Tuning a minibinder against a Leptospira PF04237 family protein

The starting design is a 90-residue helical minibinder that lays its third helix across the strands and loops of its target, a PF04237 family protein from Leptospira. Every structure and binding effect here comes from computation, with nothing measured at the bench.

Target sequence: MIQIHTNNPLFEPVRQFCLSLPFVTEDIKWEKDLVFSVHNKMFYVTMTEEPFTLSFKCSPQDAELLVQKKGIIPAPYLARYDWVQCENLKTLSFKELQKRIQNSYQLVWDKLPAKLKKVNQ

Starting binder: SMLEDLKELRRDVAEAIEEGISREELAEFIERLVEIFKRVKNEKFRDAIRAAIRLFVALLQEASDEDVREVAKDFLAALEIFIREVEASQ

A model of the two together, with the target as the first chain:
């Protein structure tokens, strides 16, 4: 079990929401990134320590709107793929972040090869 | 040295782009940057390389096979930035 030591009360609820989605795995990559994937395709990435900078994929329309908010930028070099980066776990409300994570998951899921989308295989 | 390893990676990436780089080749080049990252001691530079690795793993994930060459060109541009940063710090 991956252990992340923090007194930030938002970290664990967001992590558990990610893990509640079908076929999701978590992994620590590059020493300080906690990566959430569906069938090995990332949909949400956060640092393992403060400020818990985080990134997710969104629709082109949502990316355009989100980057207007304080603390959100287009993810460096990923702007053309509509990934955004939030400065920390307070940049979006918990409810809004859950919505964005769910949408990111769905966008990644929708691009998976059909054989990976078969639940009973 | 780290600078020599970055320059060698840059050269290899540029050569592969000219020859028609595959998805698998680009994935291998990203892994070479991961190996360089493991040896970086400067915390700010480590953070920058980590962000780039995360980015290029995601970029390769998002790209169609037709787009892999463009992602590789972006990866090459990132290597140029890192090389200039190391040279400036000498």
């Amino acid at each position: 079990m991956i252990q992340i030591h923090t007194n930030n009360p938002l970290f664990e609820p967001v992590r558990q929401f990610c893990l509640s989605l079908p076929f999701v795995t978590e992994d620590i990559k590059w020493e300080k990134d906690l990566v959430f994937s569906v069938h090995n395709k990332m949909f949400y990435v956060t640092m393992t320590e403060e400020p818990f900078t985080l990134s997710f994929k969104c629709s082109p329309q949502d990316a355009e709107l989100l980057v207007q908010k304080k603390g959100i930028i287009p993810a460096p070099y990923l702007a053309r793929y509509d990934w955004v980066q939030c400065e920390n776990l307070k940049t979006l409300s918990f409810k809004e972040l859950q919505k964005r994570i769910q949408n990111s998951y769905q966008l990644v899921w929708d691009k998976l090869p059909a054989k990976l989308k078969k639940v009973n295989q | 040295s780290m600078l020599e390893d970055l320059k060698e990676l840059r050269r290899d990436v540029a050569e592969a782009i000219e020859e028609g780089i595959s998805r698998e080749e680009l994935a291998e080049f990203i892994e070479r940057l991961v190996e360089i990252f493991k040896r970086v001691k400067n915390e700010k530079f480590r953070d920058a390389i980590r962000a780039a690795i995360r980015l290029f793993v995601a970029l390769l994930q998002e790209a169609s096979d037709e787009d892999v060459r463009e992602v590789a060109k972006d990866f090459l541009a990132a290597l140029e930035i890192f090389i200039r940063e190391v040279e400036a710090s000498q």

At one end of the interface, binder residues F37, R50, I53, R54 and V57 gather around the target's W30, while R46 and R54 form salt bridges with target E31 and D33, respectively. In the middle, binder L55, A58 and L59 meet a target loop carrying Y77, L78 and Y81. Farther along, binder Q61 hydrogen bonds to the backbone of target M42, and E62 pairs with target K57. Helix 4 adds a salt bridge from D74 to target R80.

Each variant is built on the best design so far, called the reference, and compared with it. Mutations are always in the binder.

Does the L55Q variant have less affinity for the target than the starting design? No, it is predicted to have far more. The leucine on helix 3 rests against target Y77 and L78. Glutamine keeps both contacts, reaches target A75 and hydrogen bonds to the backbone of Y77, while binder F56 also settles against that tyrosine. An amide probably suits this spot because it can satisfy a polar backbone group, which leucine cannot. This variant becomes the reference.

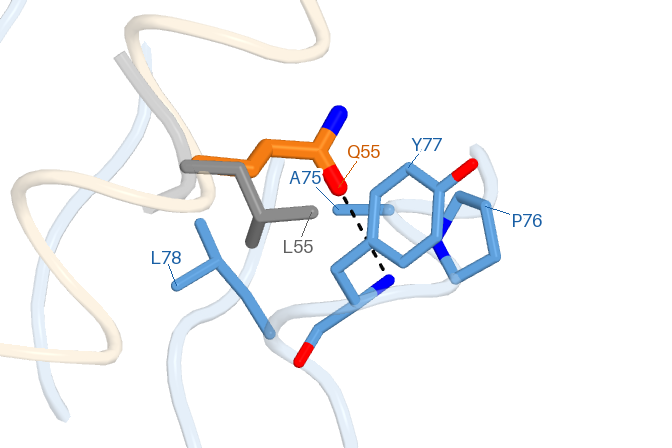
L55Q beside target A75, P76, Y77 and L78, with the old side chain in gray, the new one in orange and target residues in blue. Throughout, dashed lines are the polar contacts of just the one model drawn; the text goes by what most predictions agree on, which may be fewer bonds.

Do D47E, V57Y and Q61N make the binder stickier? No, it is modelled as far less sticky. All three lie on helix 3, where E47 only grazes target K32. Y57 still meets target W30 but loses valine's contact with M42, and the shorter N61 gives up both packing and a hydrogen bond with M42, bonding to target K41 instead. Letting go of M42 is a plausible cause, though no single mutation can take the blame.

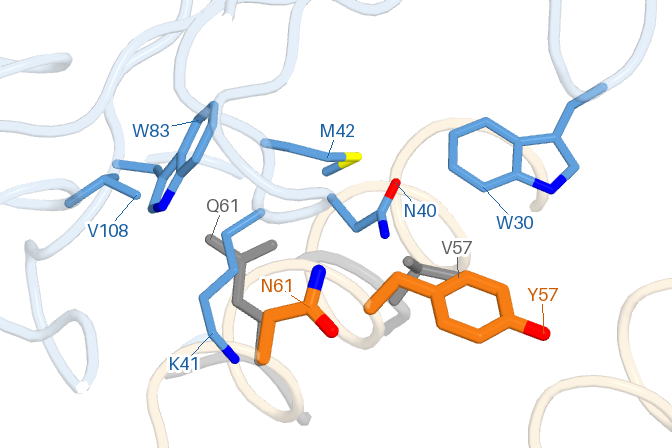
Q61N and V57Y, with target residues including W30, K41 and M42.

Would you keep or drop a variant with I53R and F56M? Drop it, as predicted binding suffers badly. Arginine at 53 still touches target W30, but M56 loses the phenylalanine's contact with target Y77. On binder helix 2, V34 and F37 both come away from W30. A long, charged side chain may disturb the nonpolar cluster around the tryptophan, although losing the ring at 56 could also matter.

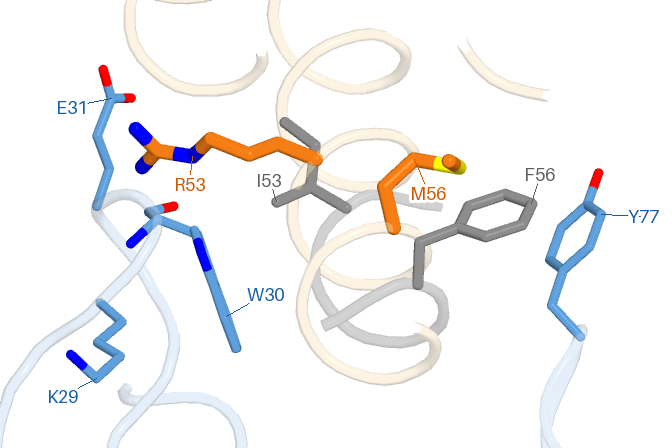
I53R and F56M near target K29, W30, E31 and Y77.

Are E43G, Q55M and A78I harmful or helpful to the complex? Very harmful, by the prediction. E43 on helix 3 has only a marginal contact with target K32 to lose, and I78 on helix 4 gains packing against target Y77. M55 lies against target P76 and L78 but lacks glutamine's hydrogen bond to the loop. That loss may contribute, as may glycine's tendency to loosen a helix.

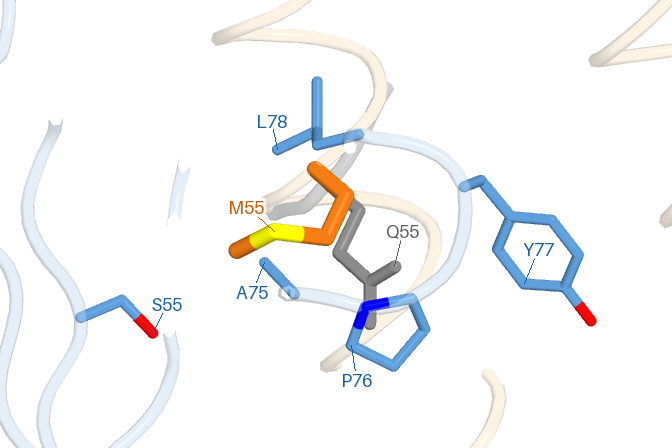
Q55M with target S55 and the loop from A75 to L78.

Which way do I53V, Q55H and D67L shift affinity? Downward, with a large drop expected. V53 stays on target W30, and position 67 on helix 4 only skims target Y81 before and after. H55 touches target P76 and Y77 but loses the backbone hydrogen bond and the contacts with A75 and L78. This again suggests a preference for glutamine, though neither replacement is tested alone.

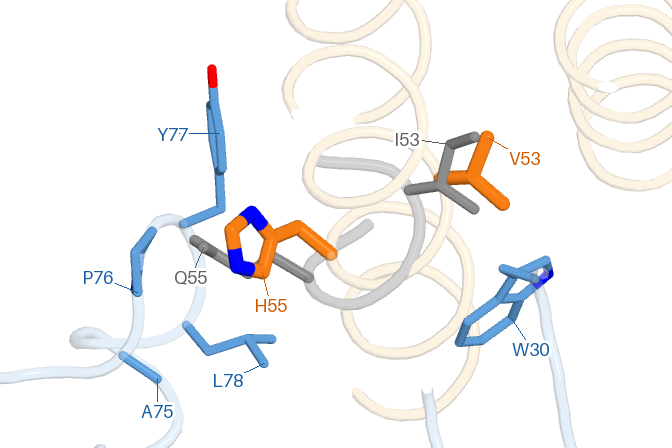
Q55H and I53V with target W30 and the loop from A75 to L78.

Does the variant with E62D and A78L retain less affinity than the reference? No, its computed affinity is higher. Near the end of helix 3, the shorter D62 keeps the salt bridge to target K57 but gives up one to K111, along with packing on target Y81 and W83. On helix 4, leucine reaches target Y77, which alanine only brushes, and binder F56 shifts from Y77 to target L78. Covering the tyrosine ring may outweigh the losses at 62. Both mutations pass into the new reference.

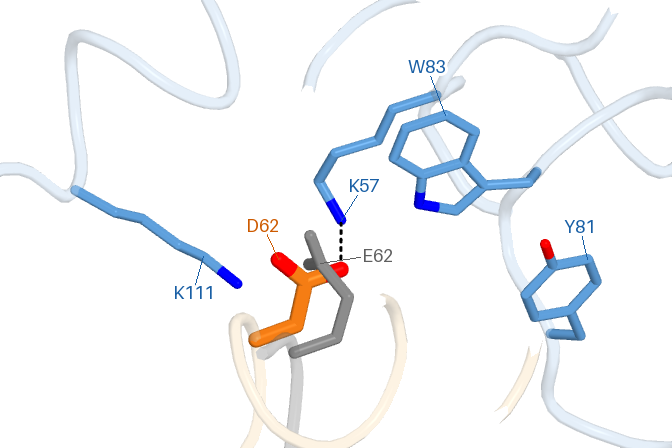
E62D among target K57, Y81, W83 and K111.

Does L59V make this binder stickier? No, it is predicted to be less sticky. The leucine on helix 3 leans on target L78, whereas the shorter valine meets target Y81. Binder D74 gains a hydrogen bond to Y81 as Q55 loses touch with it. In this setting, the new contacts apparently do not repay the lost packing between the two leucines.

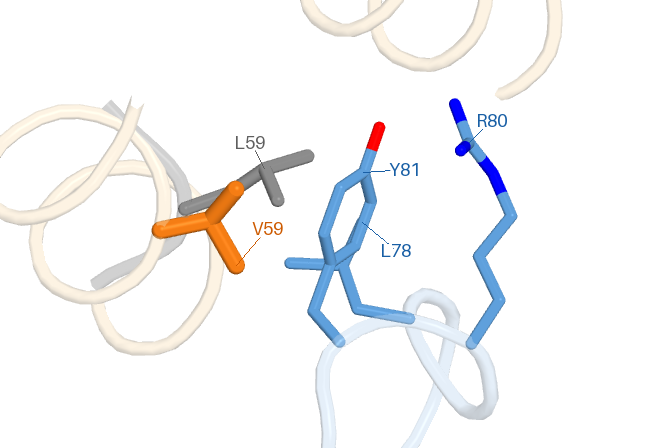
L59V next to target L78, R80 and Y81.

Should the variant with F56T and D62Q be kept or dropped? Dropped, because modelled binding weakens. The small threonine hardly reaches target L78, where phenylalanine makes a steady contact. Q62 replaces the salt bridge to target K57 with a hydrogen bond and some packing. Either trade could be costly, and new hydrogen bonds from binder Q61 to target N40 and K41 do not seem to compensate.

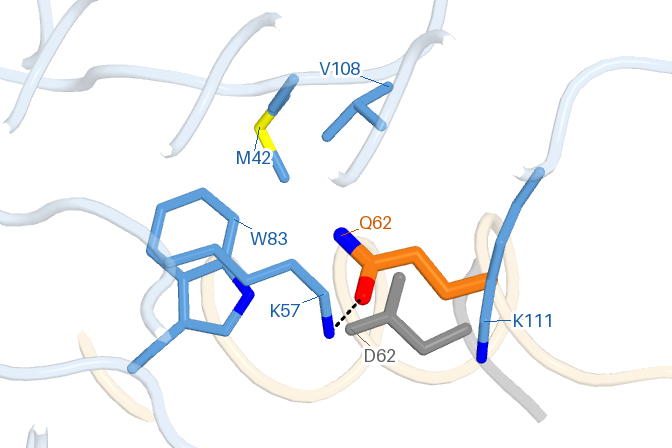
D62Q with target residues including K57, W83 and K111.

Is L78A, which restores the binder's original alanine, harmful or helpful? Harmful, and the predicted loss is large. Alanine still touches target Y77, and binder I81 moves in as well, but a methyl group offers the ring much less nonpolar surface. Because this mutation stands alone, it points to A78L as the likely source of the earlier gain alongside E62D.

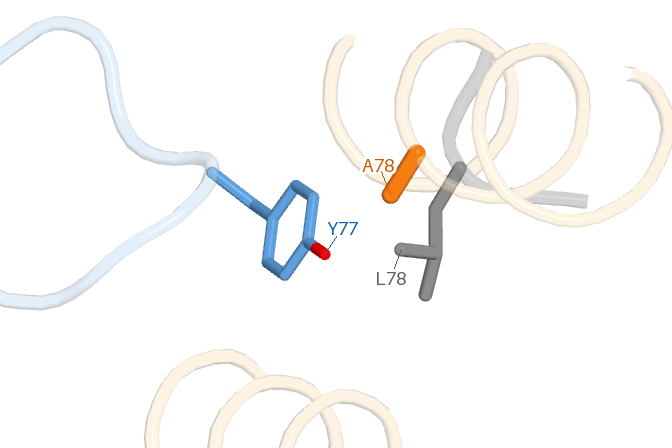
The binder's L78A beside target Y77.

In which direction do D62Q and F82I move affinity? Sharply downward, according to the model. Q62 packs against and hydrogen bonds to target K57 and W83, but the charge pair is gone. On helix 4, I82 loses the phenylalanine's faint contact with target Y77, and elsewhere binder R54 loses a hydrogen bond to target Q85. Extra contacts at one position need not add up to a better interface.

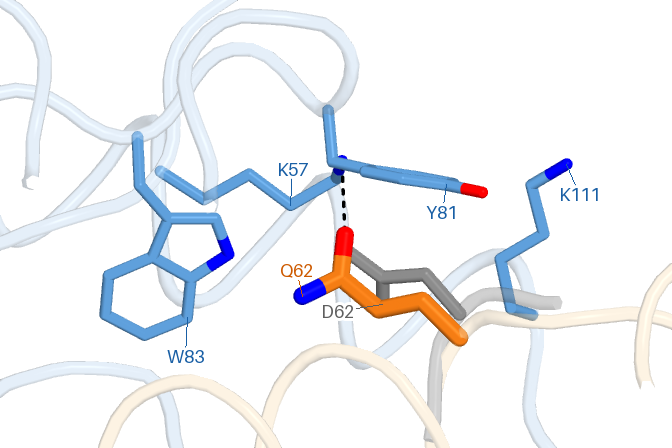
D62Q among target K57, Y81, W83 and K111.

Does D62Q alone leave the binder with less affinity than the reference? Yes, far less is predicted. Glutamine again holds target K57 through a hydrogen bond and packing in place of aspartate's salt bridge, and little else changes. With the rest of this reference held fixed, a negative charge facing the lysine appears to matter.

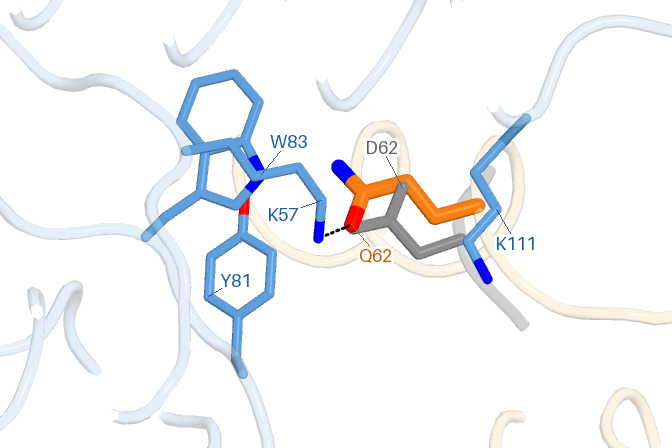
D62Q on its own, with target K57, Y81, W83 and K111.

Do R46K and F56T make the binder stickier? No, the model finds it about equally sticky. Lysine at 46 on helix 3 preserves the positive charge and the salt bridge to target E31, although binder R50 loses its own bridge to that residue. T56 again largely lets go of target L78. Unless the two effects cancel, both mutations seem to be tolerated. The reference stays as it is.

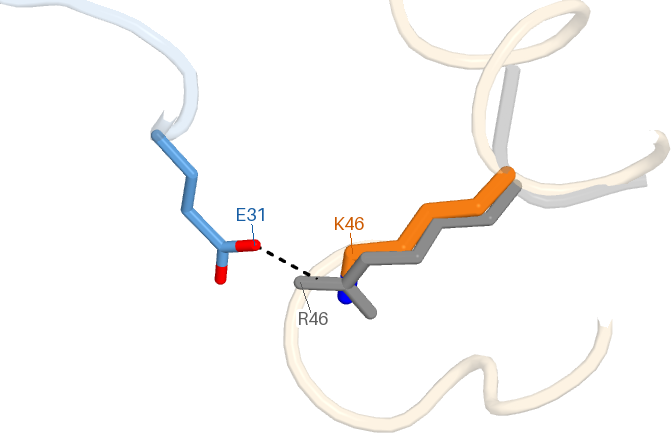
R46K facing target E31.

Would you keep or drop the combination of R46Q, V57E and F82S? Drop it, since binding is expected to fall steeply. Neutral Q46 cannot form the salt bridge to target E31. E57 loses target M42 and puts a carboxylate beside W30, probably a poor home for a charge, while S82 no longer reaches target Y77. Any of these could contribute.

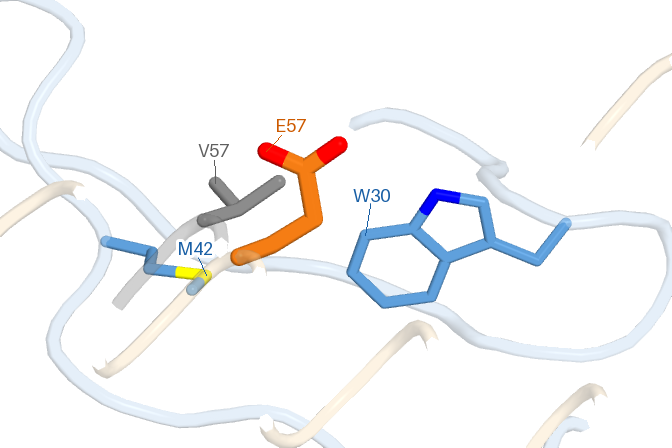
V57E with target W30 and M42.

Taken together, are F56T, L59V and D62Q harmful or helpful? Helpful, with a clear predicted gain. T56 still only brushes target L78, but V59 now touches both target L78 and Y81. Q62 trades the salt bridge for packing against target K57, and its backbone hydrogen bonds to target K111. Binder A51, R54 and Q55 gain packing on target Y77, D33 and W83, respectively.

L59V and D62Q each lower predicted affinity alone, as does F56T paired with D62Q, so these effects do not simply add. Perhaps smaller side chains at both 56 and 59 let helix 3 settle in a way that suits glutamine at 62. All three are carried into the new reference.

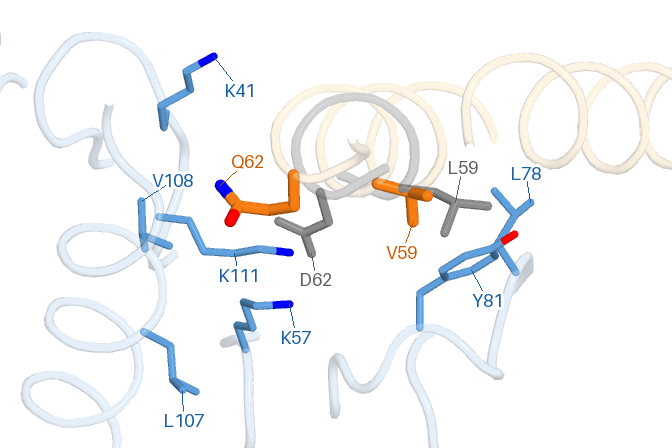
D62Q and L59V with target residues including K57, L78, Y81 and K111.

Where do R54N and V71W send affinity? Far downward in the prediction, which yields no reliable bound arrangement. In the reference, R54 lies against target W30, D33 and V45 and forms a salt bridge with D33, while V71 on helix 4 just skims target Y81. Asparagine lacks arginine's reach and charge, and tryptophan may be too bulky, but there are no trustworthy new contacts to check either idea against.

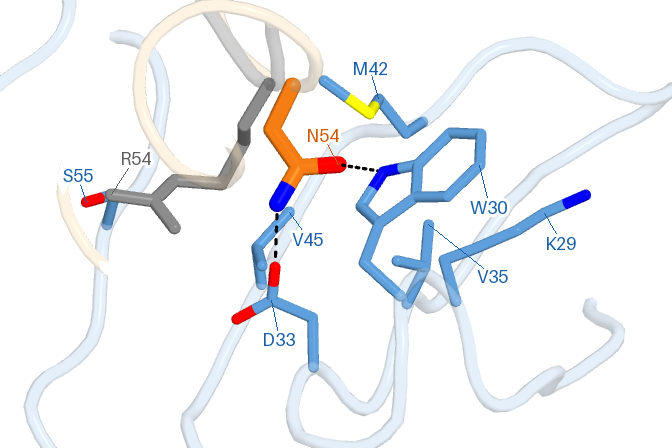
R54N with target residues including W30, D33 and V45.

Does the variant with A51V and V59Y retain less affinity than the reference? Yes, its computed affinity is lower. On helix 3, V51 adds target P76 to its contact with Y77. Y59 keeps valine's partners, adds target W83 and hydrogen bonds to the backbone of target L78. However, binder A52 and F82 lose Y77, and Q55 loses W83. The larger side chains may gain their contacts by displacing their neighbors.

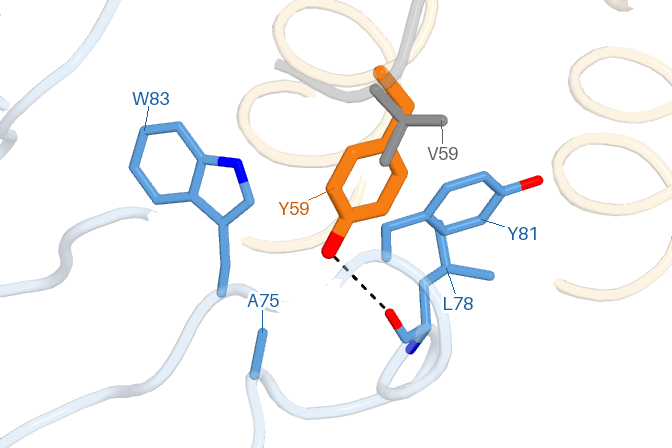
V59Y among target A75, L78, Y81 and W83.

Do R50I, E70K and F82N make the binder stickier? No, it is predicted to be far less sticky, and its position on the target becomes uncertain, so only the old contacts offer clues. On helix 3, R50 hydrogen bonds to the backbone of target W30 and pairs with E31, and an isoleucine side chain can do neither. On helix 4, E70K would put a positive charge near target R80, and F82N removes a ring that rests on target Y77.

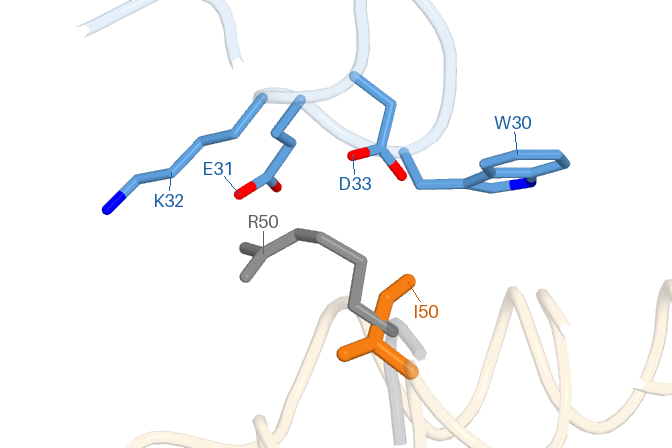
R50I laid onto the earlier design's pose, with target W30, E31, K32 and D33.

The best design overall is therefore the variant that brings together F56T, L59V and D62Q. Relative to the start it carries L55Q, F56T, L59V, E62Q and A78L, and it is predicted to bind far better, with a confidently modelled interface.

Final binder: SMLEDLKELRRDVAEAIEEGISREELAEFIERLVEIFKRVKNEKFRDAIRAAIRQTVAVLQQASDEDVREVAKDFLALLEIFIREVEASQ

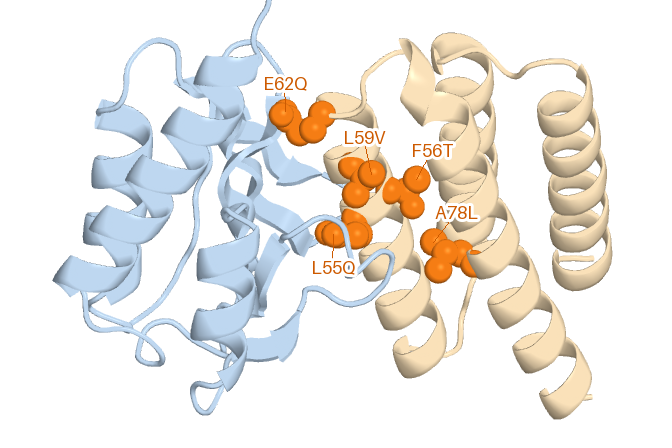
The whole final complex, with the target in pale blue, the binder in pale orange and side chains that differ from the start as orange spheres.

So what does this target want from a binder? Around target W30, the predictions favor a nonpolar cradle of binder V34, F37, I53 and V57, with arginines at 50 and 54 that both pack and pair with target E31 and D33. Either arginine or lysine appears to serve at 46. Binder Q61 supplies an amide long enough to reach the target backbone at N40 and M42.

Along the target's Y77 loop, the clearest predicted preferences are glutamine at binder position 55 and leucine at 78, each supported by a single mutation, with A51, A52 and F82 completing the packing on Y77. Q55 ends up against target W83, so its value may go beyond the hydrogen bond it first makes. Binder positions 56, 59 and 62 are best chosen as a set: aspartate beats glutamine at 62 alongside F56 and L59, yet T56, V59 and Q62 together do better still.

The predictions disfavor variants that put new charges at 53 or 57, lose contact with target M42, remove the arginine at 50 or 54, or enlarge 51 and 59 together, though each of those warnings comes from mutations made in groups.